# Side-chain swaps in a minibinder against a Pseudoalteromonas phosphate-binding protein

The binder covers a largely helical surface of the phosphate ABC transporter substrate-binding protein from Pseudoalteromonas, where exposed aromatic side chains lie among arginines and lysines. All structures and binding outcomes here are computed predictions, not laboratory measurements.

Target sequence: MLRASLFLLLLFSALAQAQQDIVVIVNKTNPTDALSHKAVVDMFMGKYLAFPDGSMAQTYDYQKDSQIRSTFLSAITGRSINQINAYWSRVRFSGKVSPPQIFPDVMTVLDKVAHTANAVAYVPAHTVTAQVKVVYTIAQ

Starting binder, 76 residues: MEEIFRELIRSPNFIRYFIRMIRFLIENPEIIEDPEELEDFFEFFVYYVYIADQTGSEDEAEDAFYDDFFGDDDED

The two are predicted to dock like this:
Amino acid sequence: MLRASLFLLLLFSALAQAQQDIVVIVNKTNPTDALSHKAVVDMFMGKYLAFPDGSMAQTYDYQKDSQIRSTFLSAITGRSINQINAYWSRVRFSGKVSPPQIFPDVMTVLDKVAHTANAVAYVPAHTVTAQVKVVYTIAQ
Amino acid sequence: MEEIFRELIRSPNFIRYFIRMIRFLIENPEIIEDPEELEDFFEFFVYYVYIADQTGSEDEAEDAFYDDFFGDDDED
Repeated sequence: MLRASLFLLLLFSALAQAQQDIVVIVNKTNPTDALSHKAVVDMFMGKYLAFPDGSMAQTYDYQKDSQIRSTFLSAITGRSINQINAYWSRVRFSGKVSPPQIFPDVMTVLDKVAHTANAVAYVPAHTVTAQVKVVYTIAQ
Repeated sequence: MEEIFRELIRSPNFIRYFIRMIRFLIENPEIIEDPEELEDFFEFFVYYVYIADQTGSEDEAEDAFYDDFFGDDDED
């Protein structure tokens, strides 16, 4: 009786820990079909805000304490979220980096990407709709 | 670091960067409130100004900081 209940609790914990892939998305009409890892890092860390065709990119992000932000930025940079936040405090001194636009949740980001031709953002893969296009997946 | 600092204080542009740093810290008091963060920021400042002075370009100083922070190695 107790062993069966513990097994079910462990199974639920394992299922809850199954991570969902995070994907980088652009507007469906964007001619870009794929981004390299370096392009993704350069865009979301503010270094180079252009698609491969040279058109300007408009990056979206989440609030500083967001779990999806921490997961995504750490995965693409290999840095802790504390190191990433320290990075942004330092580049503010230079004044040359354009910080991404902040949105409160995934649904808002999906809506903005669907209606903004040069938008680029990241969302959980299972939330992707027909109005957006996946251009990068966190390495599997 | 000791050698970089000695060269930096001899730069004719050092005072301008230092004043800019003071204004930045006044506008961002959270950096001053944490001694470890203040020390880390000063190390960044010395590095940034050294590269900017050596090259004549703040763009190159920012690029050098970016490359050092993320590395040049592609991990794809």

At the start, binder Arg20, Phe24, Phe41, Phe44, Phe45 and Tyr48 surround target Phe93. On the binder's fifth helix, Phe65, Tyr66, Phe69 and Phe70 meet target Tyr87, while acidic side chains pair with nearby lysines. Each candidate is made from, and compared with, the best design so far, called the parent.

## 1. Glu2 to Arg

Swapping binder Glu2 to Arg is likely a wash. Neither side chain makes a lasting contact with the target from this first-helix position, so the charge reversal apparently goes unfelt. The parent stays.

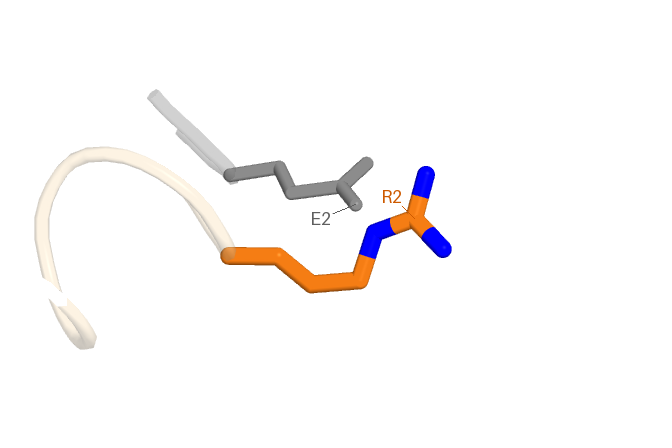
Glu2 to Arg, with the old side chain gray and the new one orange; target residues, blue in these close-ups, are too distant to appear here. Here and below, any dashes link polar atoms that lie close in one sampled model; the text counts only contacts that most of the models share.

## 2. Phe45 to Met

The Phe45 to Met variant is predicted to bind more weakly than the parent. Binder Phe45, in the fourth helix, rests against target Phe93; with Met, no reliable binding pose emerges. A flexible chain may be a poor substitute for a flat ring here. The swap is dropped.

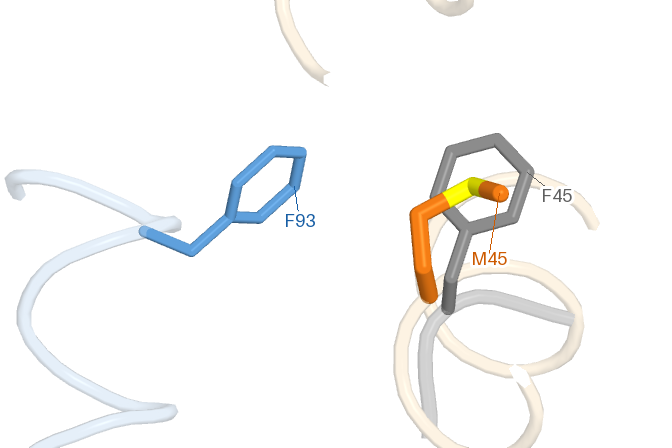
Phe45 to Met, shown with target Phe93.

## 3. Phe65 to Tyr and Phe69 to Tyr

With Phe65 to Tyr and Phe69 to Tyr installed, the binder is expected to be far superior. Both fifth-helix rings remain against target Tyr87. Binder Tyr65 also stays on target Val91 and now hydrogen-bonds to target Arg90. Binder Tyr69 keeps its backbone hydrogen bond to target Arg79 and adds a bond to the backbone of target Gln83.

Elsewhere, binder Asp40 and Asp67 gain salt bridges to target Arg90 and Lys47, respectively, while binder Glu62 loses its hydrogen bond to target Ser94. Tyrosine plausibly suits a surface that offers both packing and polar partners, though neither swap can be credited alone. This candidate becomes the parent.

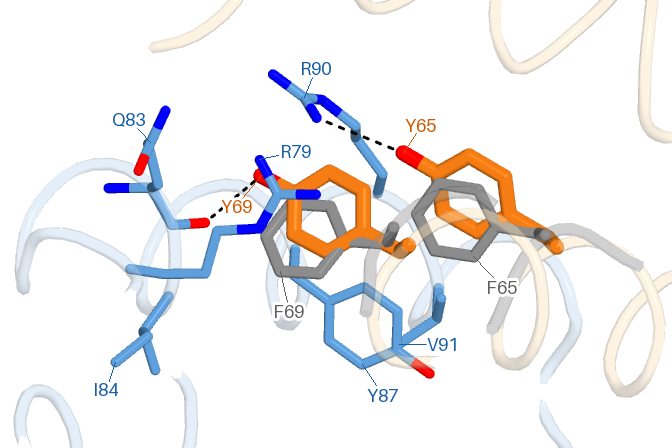
Phe65 to Tyr and Phe69 to Tyr, with target Arg79, Gln83, Tyr87, Arg90 and Val91.

## 4. Met21 to Gly and Glu75 to Trp

For Met21 to Gly together with Glu75 to Trp, the computed verdict on binding is strongly unfavorable. Binder position 21 only grazes target Phe93 before and after, but glycine could destabilize the second helix. Binder Trp75, in a loop previously free of the target, reaches target His37. Meanwhile, binder Glu37 and Asp67 lose their salt bridges to target Arg90 and Lys47. Neither swap is kept.

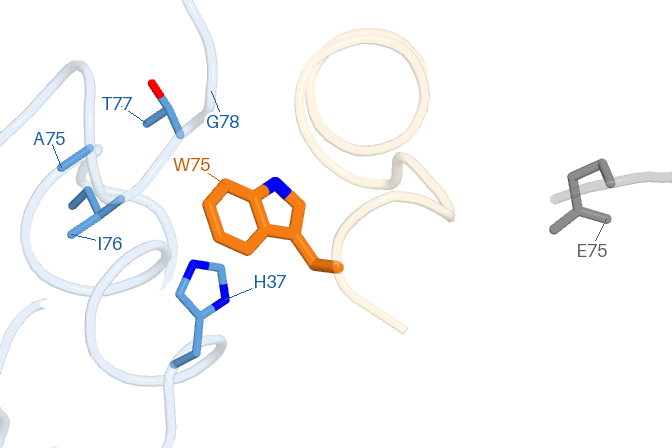
Glu75 to Trp near target His37 and Ile76, with the old binder laid onto the new pose.

## 5. Glu37 to Asn

Glu37 to Asn, in the binder's fourth helix, has a neutral influence on predicted binding. The salt bridge to target Arg90 gives way to a glancing contact with target Ala86. Binder Asp40 also trades its bridge to that arginine for packing, and binder Tyr69 loses its bond to target Gln83. These polar links appear dispensable, or are offset by new packing such as binder Ile31 on target Ser89. The parent stays.

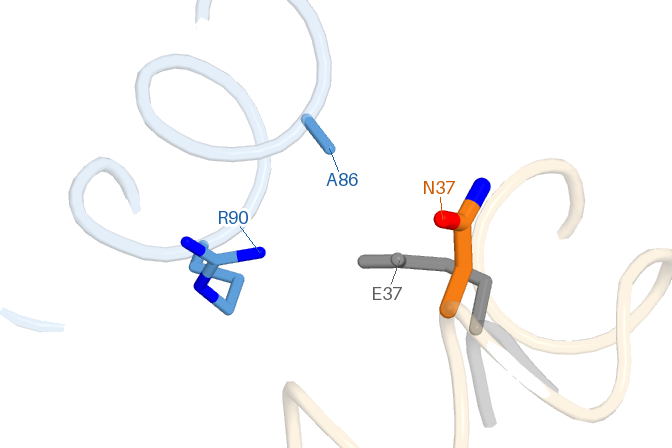
Glu37 to Asn, with target Ala86 and Arg90.

## 6. Glu75 to Trp

The sequence containing Glu75 to Trp alone is predicted to bind more loosely. The new ring again reaches target His37, but binder Asp67 again loses target Lys47, and binder Tyr66 no longer leans on target Asp42. The peripheral contact seems not to repay these losses, and the swap is dropped. The steeper fall in candidate 4 suggests that Gly21 carries its own cost.

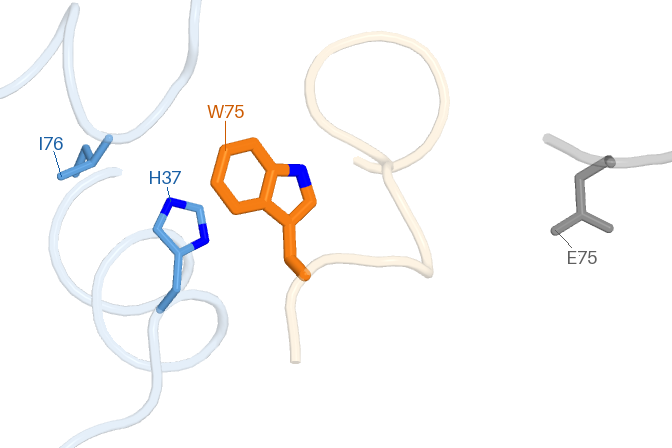
Glu75 to Trp beside target His37 and Ile76, with the old binder superimposed on the new pose.

## 7. Phe24 to Ile and Asp40 to Ser

Phe24 to Ile with Asp40 to Ser is likely a major setback. In the parent, binder Phe24 lies against target Arg92 and Phe93, and binder Asp40 pairs with target Arg90. The candidate has no dependable pose. Since the Asp40 bridge vanishes harmlessly in candidate 5, the missing ring is the likelier cause, though this is untested. Both swaps are discarded.

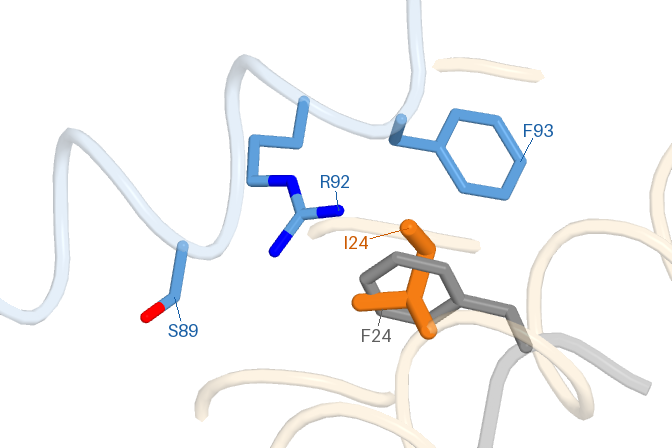
Phe24 to Ile, with target Ser89, Arg92 and Phe93.

## 8. Phe45 to Trp and Glu58 to His

The variant with Phe45 to Trp and Glu58 to His has much weaker predicted binding, and its placement on the target is uncertain. Binder Glu58 only brushes target Ser94 and Lys96 in the parent. Trp45 may be too bulky for the space beside target Phe93, but a contribution from His58 cannot be excluded. The parent stays.

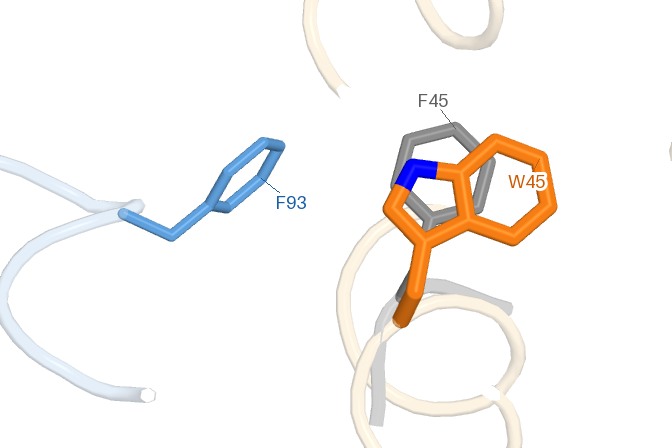
Phe45 to Trp, shown with target Phe93.

## 9. Glu30 to Trp and Tyr69 to Lys

With Glu30 to Trp and Tyr69 to Lys installed, the binder is expected to be inferior. Binder position 30, in the third helix, exchanges a salt bridge with target Arg92 for packing on target Ser89. Binder Lys69 keeps the backbone bond to target Arg79 and contact with target Tyr87, but loses the Arg79 packing and the Gln83 bond. Both swaps make the binder less negative, which may suit this basic surface poorly. Neither is kept.

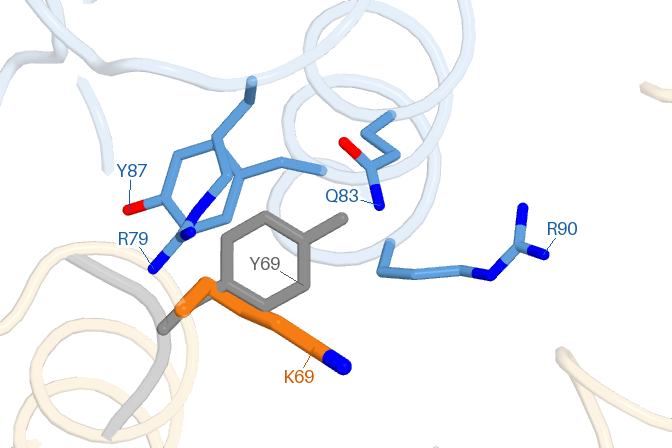
Tyr69 to Lys, with target Arg79, Gln83, Tyr87 and Arg90.

## 10. Phe41 to Met and Tyr69 to Phe

Phe41 to Met combined with Tyr69 to Phe receives a strongly unfavorable prediction. Binder Met41 still touches target Arg90 and Phe93. Binder Phe69 still sits on target Tyr87 but, lacking a hydroxyl, no longer bonds to the backbone of target Gln83. That bond is also lost in neutral candidate 5, so poorer packing by Met41, or the loosened hold of binder Tyr66 on target Val41 and Asp42, may contribute. The parent stays.

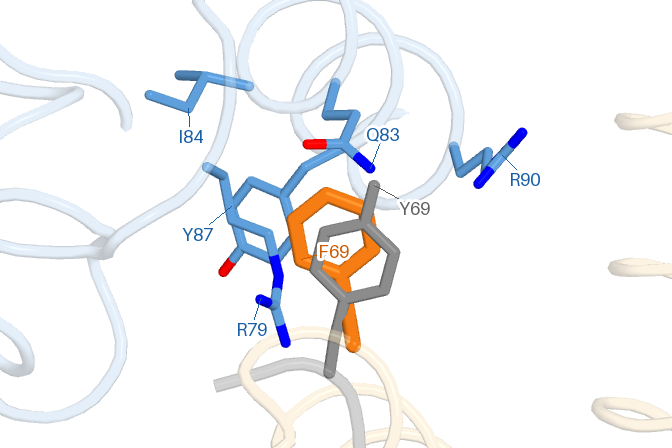
Tyr69 to Phe, with target Arg79, Gln83, Tyr87 and Arg90.

## 11. Glu62 to Leu

Glu62 to Leu, in the binder's fifth helix, greatly favors predicted binding. The glutamate only skims target Val91, Ser94, Lys96 and Val97, whereas leucine settles against Val91 and Ser94. A nonpolar side chain probably fills this partly hydrophobic spot without the cost of stripping water from an unpaired charge. This candidate becomes the parent.

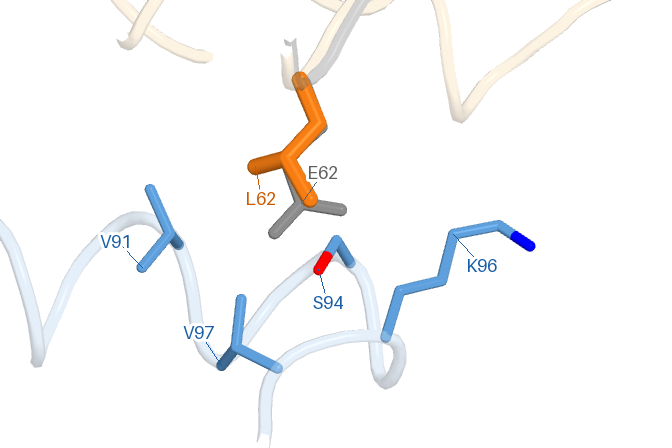
Glu62 to Leu, with target Val91, Ser94, Lys96 and Val97.

## 12. Arg20 to Tyr and Tyr66 to Phe

The sequence containing Arg20 to Tyr and Tyr66 to Phe is modelled as binding more loosely. Binder Tyr20 stays on target Phe93 and adds a hydrogen bond to its backbone. Binder Phe66 extends its packing to target Val41 and Tyr87 but cannot hydrogen-bond to target Asp42. Leaving that carboxylate without its partner may outweigh the gains, although the swaps are not separated. Both are dropped.

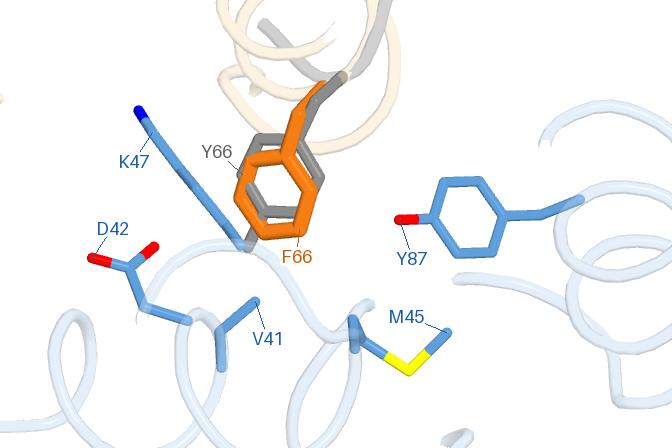
Tyr66 to Phe, with target Val41, Asp42, Met45, Lys47 and Tyr87.

## 13. Glu37 to Gln and Phe45 to Val

Glu37 to Gln with Phe45 to Val is likely a severe setback. Binder Gln37 lets go of target Arg90. Binder Val45 still touches target Phe93, but neighboring binder Phe41 and Phe44 lose contact with target Arg90 and Val91, respectively. Given the earlier tolerance of Asn37, the small, branched valine is the more probable cause. The parent stays.

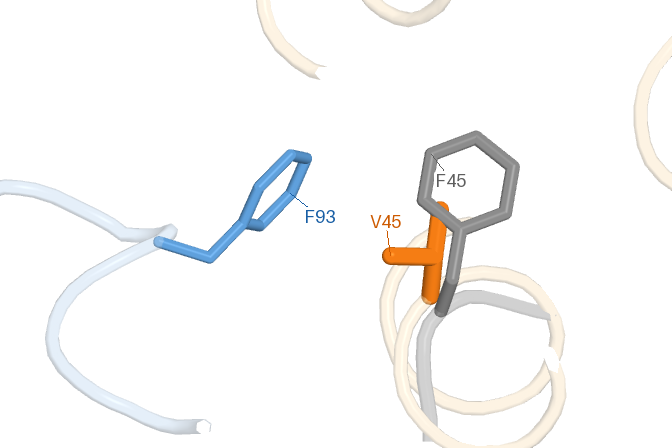
Phe45 to Val, shown with target Phe93.

## 14. Ile31 to Ser

The Ile31 to Ser variant is predicted to bind far more weakly. Binder Ile31, in the third helix, makes only slight contact with target Ser89. The serine gains a hydrogen bond to target Arg92, yet binder Glu37 loses target Arg90 and binder Phe44 loses target Val91. Isoleucine may brace the binder's helices, a role its target contacts would not reveal. The swap is dropped.

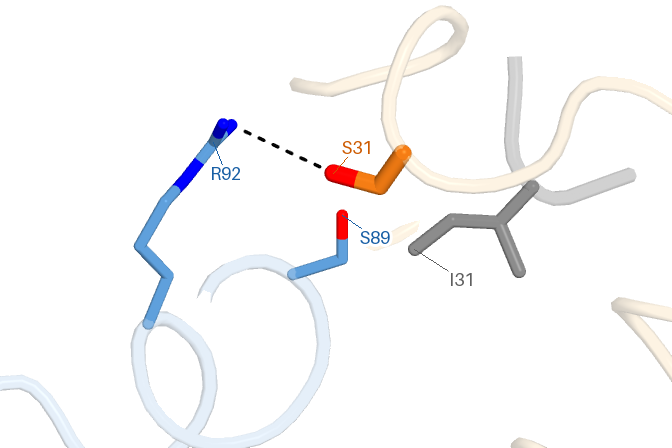
Ile31 to Ser near target Ser89 and Arg92, with the old binder laid onto the new pose.

## 15. Leu62 to Gly

With Leu62 to Gly installed, the binder is expected to be far inferior. Its packing on target Val91 and Ser94 disappears, as does that of binder Phe44 on Val91. This suggests that leucine contributes by filling space as well as by replacing a charge; glycine may also loosen the helix. Leu62 is retained.

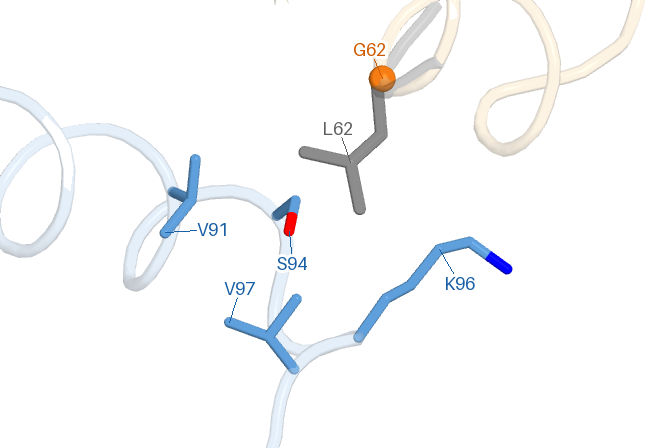
Leu62 to Gly, with target Val91, Ser94, Lys96 and Val97.

## 16. Met21 to Glu

The computed effect of Met21 to Glu on binding is strongly unfavorable. Binder Glu21 forms a salt bridge with target Arg90, but the pose shifts: binder Phe24 leaves target Arg92 and Phe93 for Asn85, Ala86 and Ser89. As with Gly21, the result suggests that methionine supports the aromatic cluster despite hardly touching the target. The parent stays.

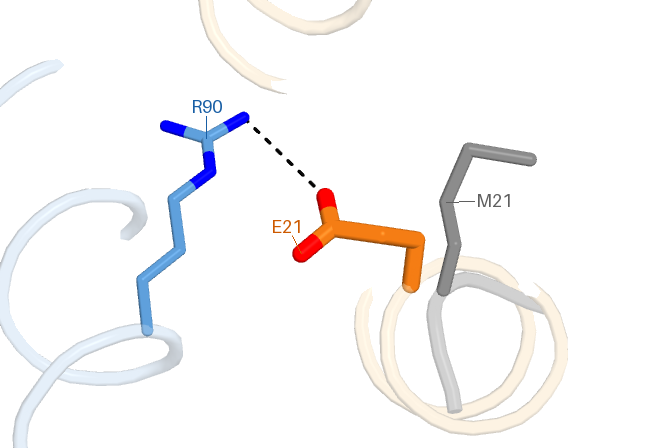
Met21 to Glu beside target Arg90, with the old binder superimposed on the new pose.

## 17. Phe44 to Tyr and Tyr48 to Ala

Phe44 to Tyr with Tyr48 to Ala, both in the binder's fourth helix, strongly disfavors predicted binding. In the parent, Phe44 covers target Arg90, Val91 and Phe93, and Tyr48 covers target Phe93 and Ser94. The candidate finds no credible pose. A buried hydroxyl, a missing ring, or both could be responsible. Neither swap is kept.

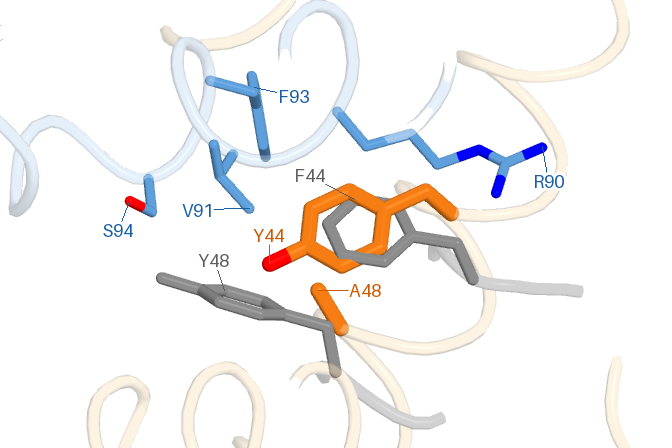
Phe44 to Tyr and Tyr48 to Ala, with target Arg90, Val91, Phe93 and Ser94.

## The final design and the target's preferences

Candidate 11 is the best overall, carrying Glu62 to Leu, Phe65 to Tyr and Phe69 to Tyr. Its interface is confidently modelled, and its predicted binding far exceeds that of the starting binder.

Final sequence: MEEIFRELIRSPNFIRYFIRMIRFLIENPEIIEDPEELEDFFEFFVYYVYIADQTGSEDEALDAYYDDYFGDDDED

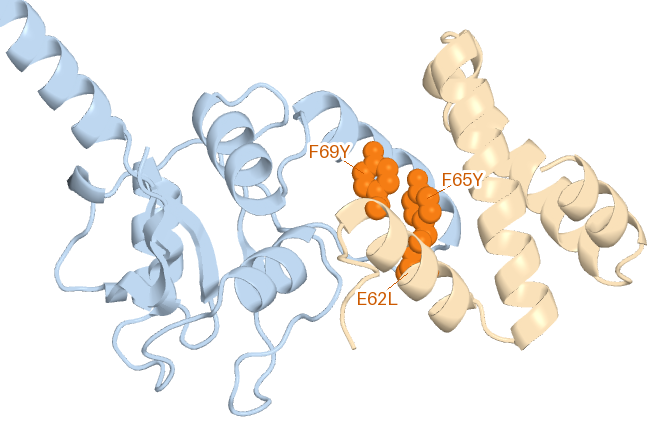
The final complex, with the target pale blue, the binder pale orange and side chains that differ from the start as orange spheres.

The predictions favor an aromatic enclosure around target Phe93, formed by binder Phe24, Phe41, Phe44, Phe45 and Tyr48. The evidence is most direct for Phe45; the others change only in paired swaps. Binder position 62 does best with nonpolar bulk, here leucine, against target Val91 and Ser94. Tyrosines at binder positions 65, 66 and 69 combine packing with hydrogen bonds to target Arg90, Asp42 and Gln83, respectively, while binder Phe70 covers target Met45 and Tyr87.

Acidic binder residues complement target Lys47, Arg90, Arg92 and Lys96, although the bridges to Arg90 appear negotiable. The predictions argue against thinning or crowding the aromatic cluster, placing tryptophan at binder position 75, and replacing binder Met21 or Ile31 with small or polar residues, even when the replacement gains a contact of its own.